# A helical minibinder against a DUF3168 protein

The surface covered by this binder is a patch of β-strands on a DUF3168 domain-containing protein from Acuticoccus. The strands mix hydrophobic, polar and charged side chains, and are bordered by an acidic loop and a glutamate from a helix.

Target sequence: MSDARHALLAEVHRVLLADGTLGSLLAGPGVFDGVPQGAAYPFVSIGEVRSGALDGDDPPTVEHRIELIVNSRAAGRREASDIADRVRMVLEGEAMAPAGHRMVSMRHRDTDVTASRDGRAYRARLRFRALTEAN

Starting binder, 65 residues: SEDEERAYLDIKPYIAYRLKKAGNPSEEQKKKLKKKALKLFKIILDIDDDNLDGFYEAWEEAVSQ

Computed backbone of the complex, before any changes:
């Protein structure tokens, strides 16, 4: 369970960092599991992650629900939306091979774009469902 | 639909992977795999027993190779 979650998150982080188009949209490397103090905008962070085995099969299939968060300081929502679109394209389009596991499915569920109360920042929260199975 | 096509594209390689890993599976082993793969297909597509033609197409294609 925890090995599957760790392997999945490491692979998600790797493929996002490897994408040159996404890199050109972000400040610096710009993809964080934990957001450092003073991170330069825009950036992507890993949000909530929940993992659970679907049944008692051997090997079990594990369902993961993953949140990716795009953080933008642009004047409108276009930057956050463009970055979110690219994140979705990468995660649904790239072949992923979490260590010791098979990626059975990675699918976008929804995206929510909100402005901060003062209107000076935008945040896109992308939610994905992944299915993995140990090799 | 687009969701149905994506579910097909996810499940077919999974079926092929499991069949190859099993080597020369018995009919009983194939039946167990088919049942599990169908369960995963329904989860991927977020549906009940309706509209399963894509799954059976993926299954038949994978086992014929």
């Amino acid at each position: 369970m925890s090995d599957a979650r760790h392997a999945l998150l490491a692979e998600v982080h790797r493929v996002l960092l490897a994408d040159g188009t996404l890199g050109s949209l972000l400040a610096g490397p710009g993809v964080f599991d934990g957001v450092p103090q003073g991170a330069a905008y825009p950036f992507v962070s890993i949000g909530e992650v929940r993992s659970g085995a679907l049944d008692g099969d051997d090997p079990p299939t594990v369902e993961h629900r993953i949140e990716l968060i795009v953080n933008s300081r642009a004047a409108g929502r276009r930057e956050a939306s463009d970055i979110a679109d690219r994140v979705r394209m990468v995660l649904e389009g790239e072949a992923m091979a979490p260590a010791g596991h098979r990626m059975v499915s990675m699918r976008h569920r929804d995206t929510d774009v909100t402005a901060s109360r003062d209107g000076r920042a935008y945040r896109a929260r992308l939610r994905f469902r992944a299915l993995t199975e140990a090799n | 639909s687009e969701d149905e096509e994506r579910a097909y594209l996810d499940i077919k390689p999974y079926i092929a992977y499991r069949l190859k890993k099993a080597g020369n599976p018995s009919e009983e082993q194939k039946k167990k795999l088919k049942k599990k793969a169908l369960k995963l297909f329904k989860i991927i597509l977020d549906i009940d027993d309706d509209n399963l033609d894509g799954f059976y197409e993926a299954w038949e294609e994978a086992v014929s190779q």

All structures and outcomes here reflect a computed view of the interface, not laboratory measurements.

The starting binder engaged the target through two helices. From helix 1, Arg6 and Asp10 reached target Glu92, Ser105 and Arg107, while Pro13, Tyr14, Tyr17 and Arg18 met target Arg102, Val104, Glu133 and Asn135. From helix 2, Lys36, Leu40, Ile43 and Ile44 covered a stretch including target Leu54, Thr61, Arg129 and Leu131. Each variant was made from, and compared with, the incumbent, meaning the best design up to that point.

## Where the two helices meet the strands

Variant 1, D10Q+K36R, came out far behind the starting design in the prediction. Gln10 kept the hydrogen bond to target Ser105 but lacked the charge for a salt bridge with target Arg107. Arg36 preserved the lysine's contacts and added a salt bridge to target Asp57. Elsewhere, binder Ile44 lost its hold on target Arg129 and Leu131. Because the changes came together, neither could be blamed alone.

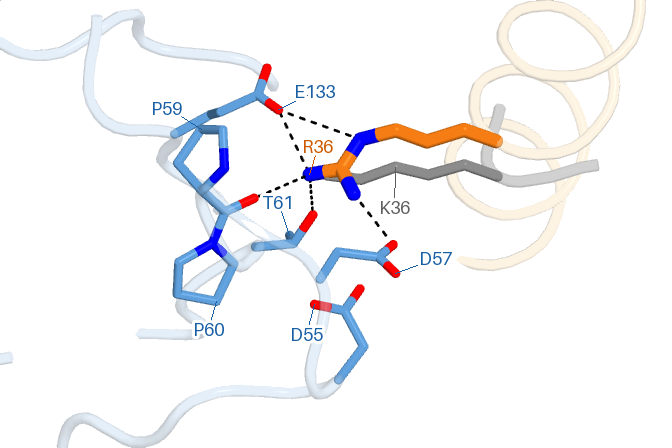
K36R is shown near target Asp57, Pro59, Thr61 and Glu133, with the old side chain gray, the new one orange and target residues blue. Here and below, any dashes link polar atoms that lie close in one sampled model; the text goes by what most predictions agree on, which may be fewer bonds.

Variant 2, L40R, had weaker predicted binding. The leucine in helix 2 had rested against target Thr61, whereas the longer arginine reached target Val104 and paired with Glu133. The binder shifted, and its Arg6 and Asp10 lost contacts with target Arg107. The new salt bridge may have come at the cost of a poorer overall fit.

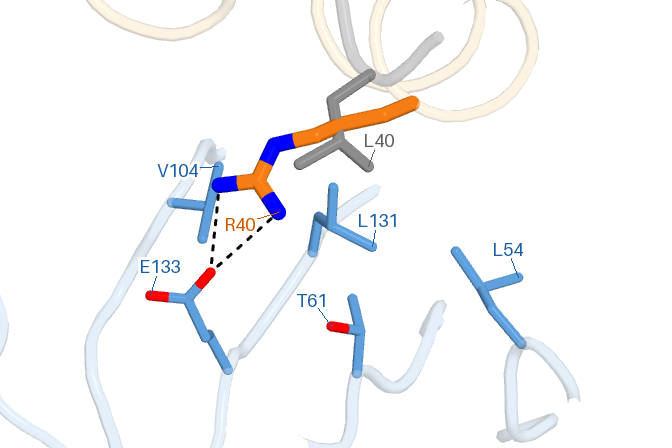
L40R is shown with target Leu54, Thr61, Val104, Leu131 and Glu133.

In variant 3, Y17L+I43F, predicted affinity decreased. Leu17 still lay against target Arg102 but, having no hydroxyl, lost the hydrogen bond to target Asn135. Phe43 kept the contact with target Leu54 and spread onto Glu63, Arg129 and Leu131. Binder Arg18 and Lys21, however, now stood close to the like charge of target Arg102. Repulsion and lost hydrogen bonding may have outweighed the broader packing.

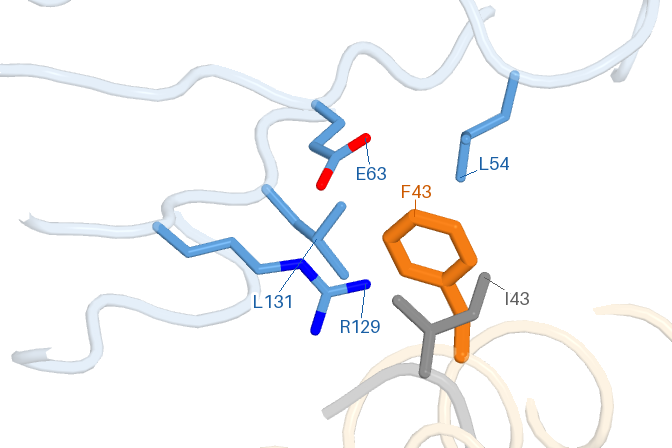
I43F is shown among target Leu54, Glu63, Arg129 and Leu131.

## The face of helix 1

Variant 4 carried Y14L and came out behind in the prediction. Tyr14 had lain across target Val104 and Glu133, hydrogen bonding to the latter. Leucine retained only the Val104 contact, and neighboring binder residues Pro13 and Tyr17 lost their hydrogen bonds to the target. Tyrosine probably suited this mixed surface by offering both a nonpolar ring and a polar tip.

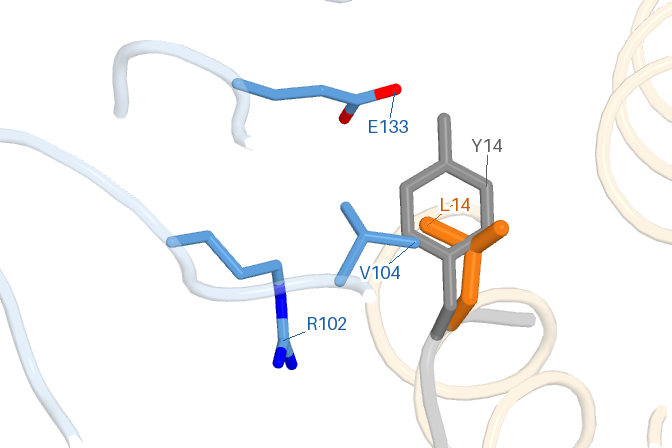
Y14L is shown beside target Arg102, Val104 and Glu133.

With A7D, variant 5, predicted binding was weaker. Neither residue at position 7 made a lasting contact with the target, but the adjacent binder Arg6 lost its salt bridge to target Glu92 and its contacts with target Arg107. The added negative charge may have drawn that arginine away from its partners.

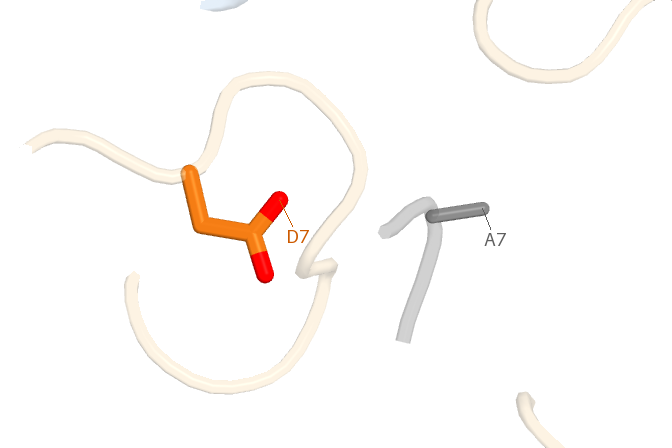
A7D is shown with the old binder laid onto the new pose and no target residue near enough to draw.

Variant 6, D10Y, decreased predicted affinity. The tyrosine lay along target Ser105, Met106 and Arg107 and hydrogen bonded to the Met106 backbone. It gave up the aspartate's hydrogen bond to Ser105 and salt bridge to Arg107, which paired with binder Asp3 instead. Covering more surface apparently did not make up for losing the carboxylate.

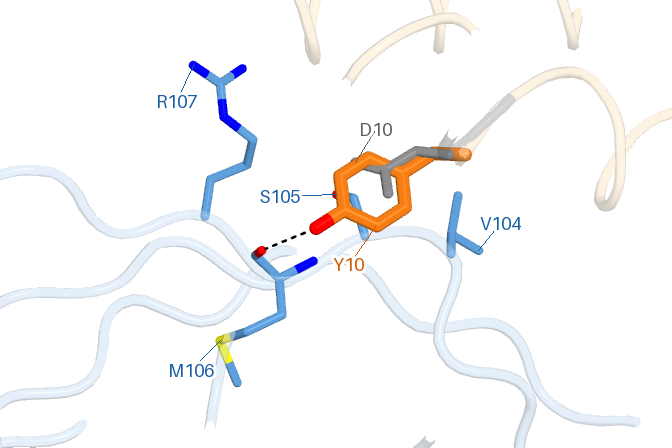
D10Y is shown alongside target Val104, Ser105, Met106 and Arg107.

Variant 7 introduced D10V, and predicted binding was much weaker. Valine touched target Ser105, but its side chain could form neither a hydrogen bond nor a salt bridge. Binder Arg6 also came away from target Arg107. A nonpolar group seemed poorly matched to this polar site, and valine's modest tendency to form helices may have added to the cost.

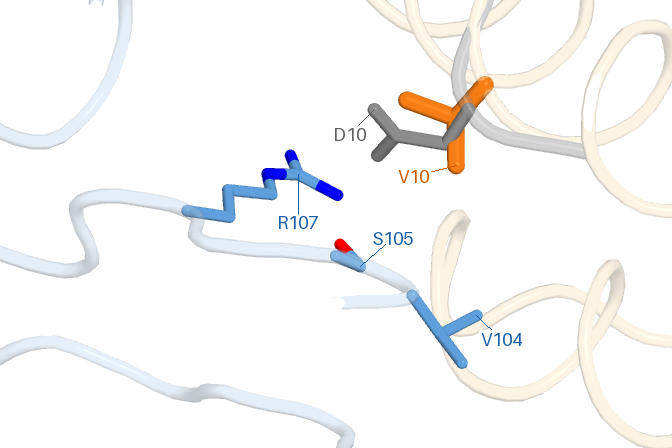
D10V is shown with target Val104, Ser105 and Arg107.

Variant 8, R18L, finished behind in the prediction. Arg18 had formed a salt bridge with target Glu133, which leucine only grazed, and binder Tyr17 lost its hydrogen bond to target Asn135. This suggested that a positive charge was useful opposite the glutamate. The starting design remained the incumbent.

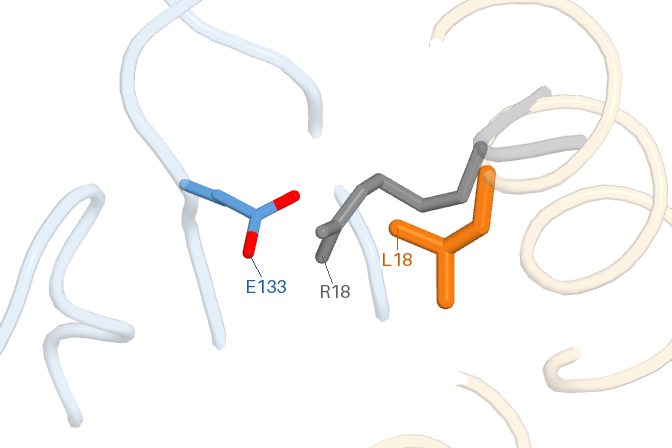
R18L is shown opposite target Glu133.

## Around target Leu54 and Arg102

Variant 9, I43V+D48G, came out ahead in the prediction. The smaller Val43 kept the contact with target Leu54 and the backbone hydrogen bond to target Arg129, and also met target Leu131. Position 48, in a binder loop, had no sustained target contact before or after, although glycine may have eased the loop's geometry. Binder Lys36 gained salt bridges to target Asp55 and Asp57, while target Arg107 traded its contacts with binder Arg6 and Asp10 for a salt bridge with binder Asp3. The gain could not be assigned to either change, and both were carried forward in the new incumbent.

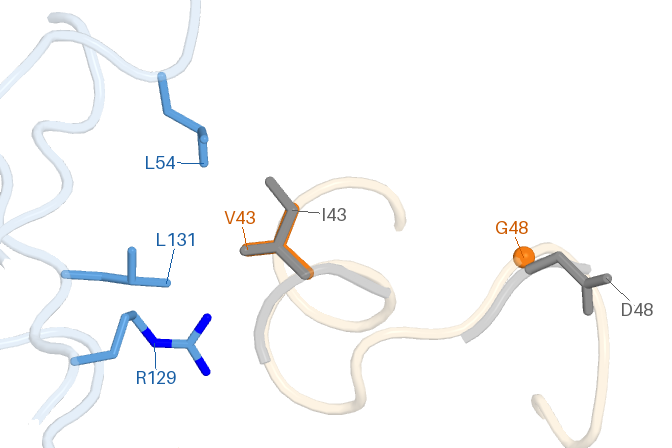
I43V+D48G is shown with target Leu54, Arg129 and Leu131.

In variant 10, P13D, predicted affinity increased. Asp13 made the same backbone hydrogen bond to target Arg102 as the proline had, and binder Arg6 settled back against target Arg107. The contacts explained little. Removing proline may have relaxed helix 1, and a negative charge may have suited the nearby Arg102, though no salt bridge appeared. This variant, carrying P13D+I43V+D48G, became the incumbent.

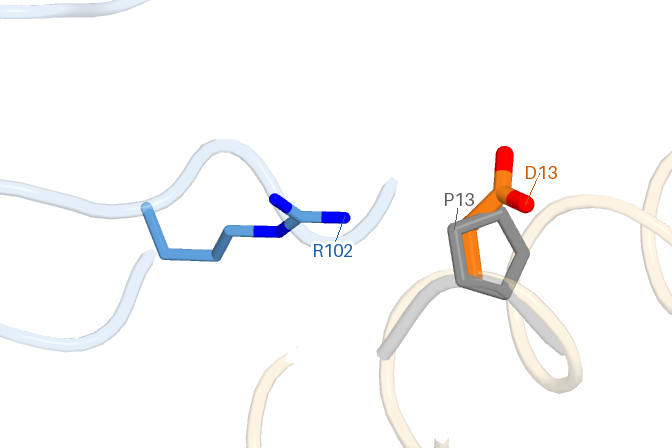
P13D is shown beside target Arg102.

## The target's arginines and acidic loop

Variant 11, D10E, left predicted binding about the same. Glutamate kept the hydrogen bond to target Ser105 and restored the salt bridge to target Arg107. Either acid therefore seemed acceptable here, with no evident benefit from that particular bridge. The incumbent kept Asp10.

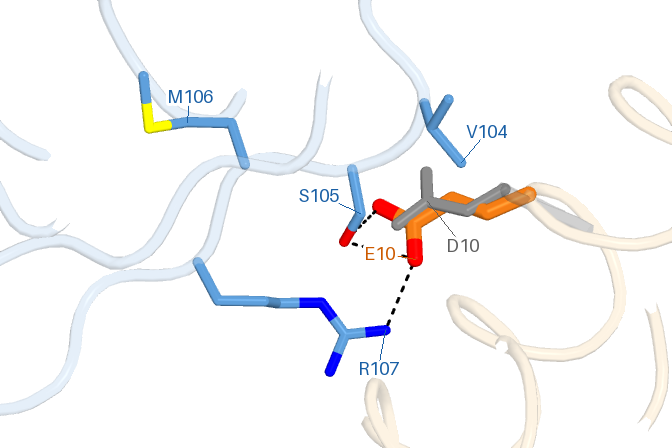
D10E is shown along target Val104, Ser105, Met106 and Arg107.

Variant 12 combined R18K+K36Q, and predicted binding was weaker. Lys18 preserved the salt bridge to target Glu133. Gln36, by contrast, only skimmed the surface, losing the lysine's salt bridges to target Asp55 and Asp57 and its hydrogen bond to Thr61. Binder Lys39 took up contacts with those aspartates without rescuing the design. Position 36 was the likelier cause, though it was not isolated.

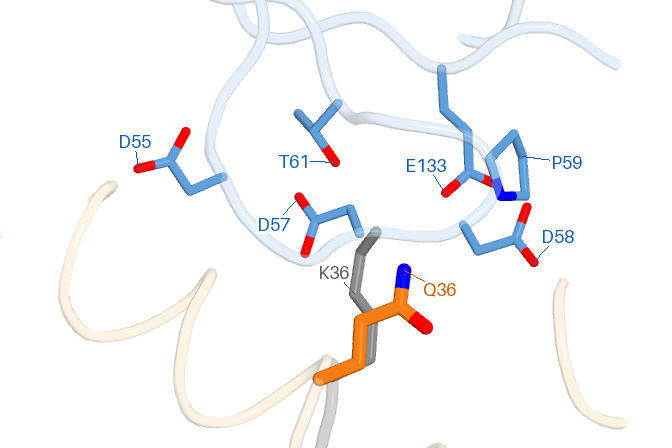
K36Q is shown near target Asp55, Asp57, Pro59, Thr61 and Glu133.

With D3A, variant 13 came out roughly level with the incumbent in the prediction. Alanine, near the start of helix 1, gave up the salt bridge to target Arg107 and scarcely reached it. Exposed ion pairs compete with water, which may explain why this one was dispensable. The change was not kept.

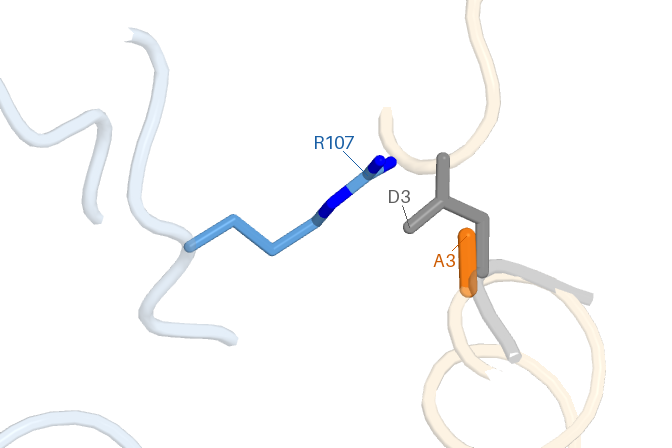
D3A is shown next to target Arg107.

For variant 14, R6W+V43E, predicted affinity decreased sharply. Trp6 lay against target Arg107 but could not replace the salt bridge to target Glu92. Glu43 gained a salt bridge to target Arg129, yet placed a charge against the hydrophobic target Leu54. Binder Asp10 lost its hydrogen bond to target Ser105, and binder Ile44 its contacts with target Arg129 and Leu131. Either change, or both, could have unsettled the interface.

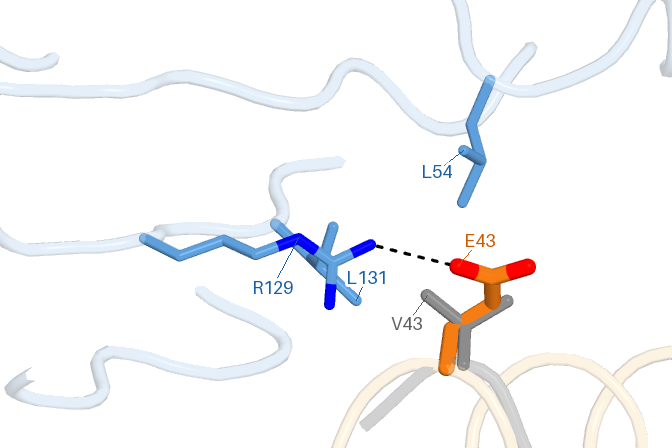
V43E is shown among target Leu54, Arg129 and Leu131.

Variant 15, K30L+K36A, fell far behind in the prediction. Position 30 in helix 2 made no regular target contact as either residue. Ala36 merely brushed target Asp57, and the lysine's bonds to target Asp55, Asp57 and Thr61 were gone. That loss was the plainest explanation, although K30L might have affected the binder's own structure.

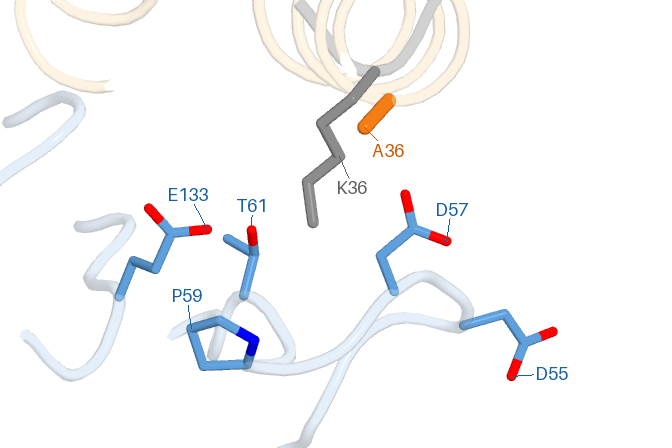
K36A is shown with target Asp55, Asp57, Pro59, Thr61 and Glu133.

## Around target Asn135, Ser105 and Thr61

Variant 16, K21A, gave weaker predicted binding. Lys21, late in helix 1, had made only glancing contact with target Ala134 and Asn135, and alanine made none that persisted. So small a difference in contacts did not explain the result.

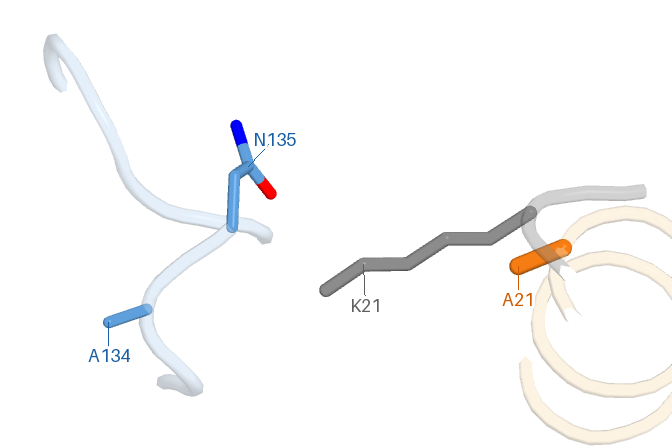
K21A is shown near target Ala134 and Asn135.

In variant 17, D10L, predicted affinity decreased greatly. Leucine still touched target Ser105 but lost the hydrogen bond, and binder Ile44 came away from target Arg129 and Leu131. Since leucine forms helices readily, the problem it shared with valine was more probably nonpolar character than helix strain.

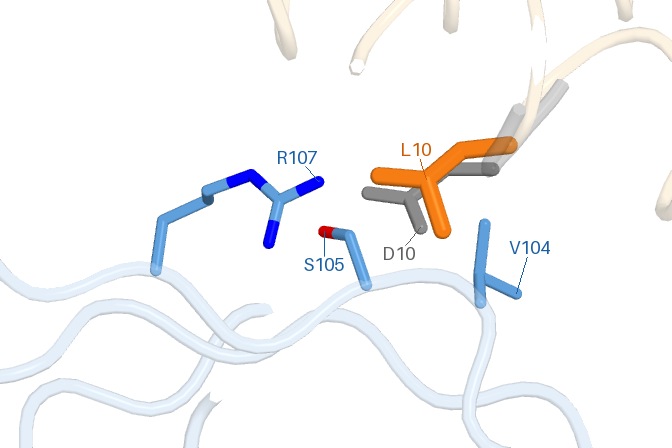
D10L is shown beside target Val104, Ser105 and Arg107.

Variant 18 carried K36H and came out behind in the prediction. Histidine, shorter than lysine and mostly neutral, made only light contact with target Pro59, Thr61 and Glu133. The salt bridges to target Asp55 and Asp57 and the hydrogen bond to Thr61 disappeared. As a lone change, it gave the clearest evidence that this position benefited from lysine's reach and charge.

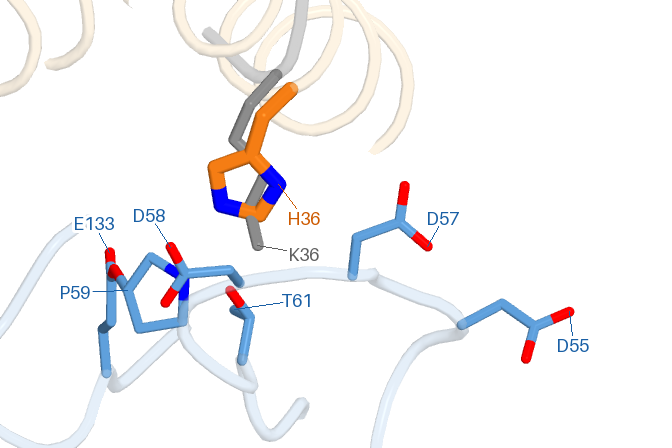
K36H is shown with target Asp55, Asp57, Pro59, Thr61 and Glu133.

## The interface as a whole

The best design was variant 10, carrying P13D+I43V+D48G. Its predicted binding was much stronger than that of the starting design, and its interface was modelled with confidence.

Final binder: SEDEERAYLDIKDYIAYRLKKAGNPSEEQKKKLKKKALKLFKVILDIGDDNLDGFYEAWEEAVSQ

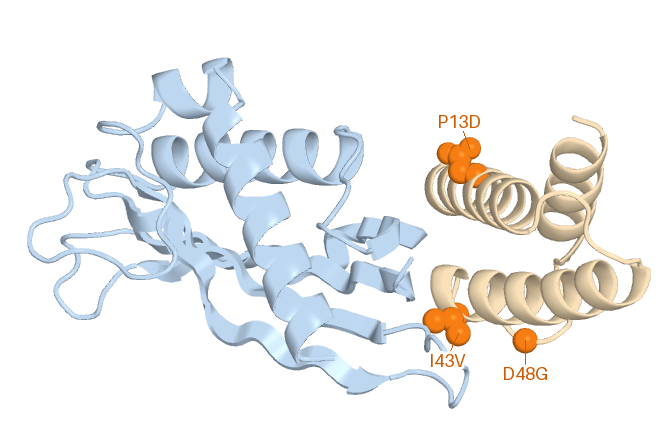
The final complex is shown with the target pale blue, the binder pale orange and the side chains that differ from the start as orange spheres.

On binder helix 1, the predictions favored an acid at position 10, either aspartate or glutamate, hydrogen bonded to target Ser105. They also favored Tyr14 across target Val104 and Glu133, a positive residue at 18 opposite that glutamate, aspartate over proline at 13 and, for unclear reasons, lysine over alanine at 21. Support for binder Arg6 at target Glu92 and binder Tyr17 at target Asn135 was less direct, while binder Asp3 was dispensable.

On binder helix 2, they favored Lys36 reaching the target's acidic loop and leucine over arginine at 40. The best design placed compact hydrophobic side chains at 43 and 44 against target Leu54 and Leu131, although Val43 was only introduced together with Gly48, and Ile44 was never changed.

The predictions argued against hydrophobic or aromatic residues at binder position 10, an acid at 7, and loss of positive charge at 18 or 36. Extra contact was no guarantee of a gain, since larger side chains repeatedly found new partners while established ones slipped away.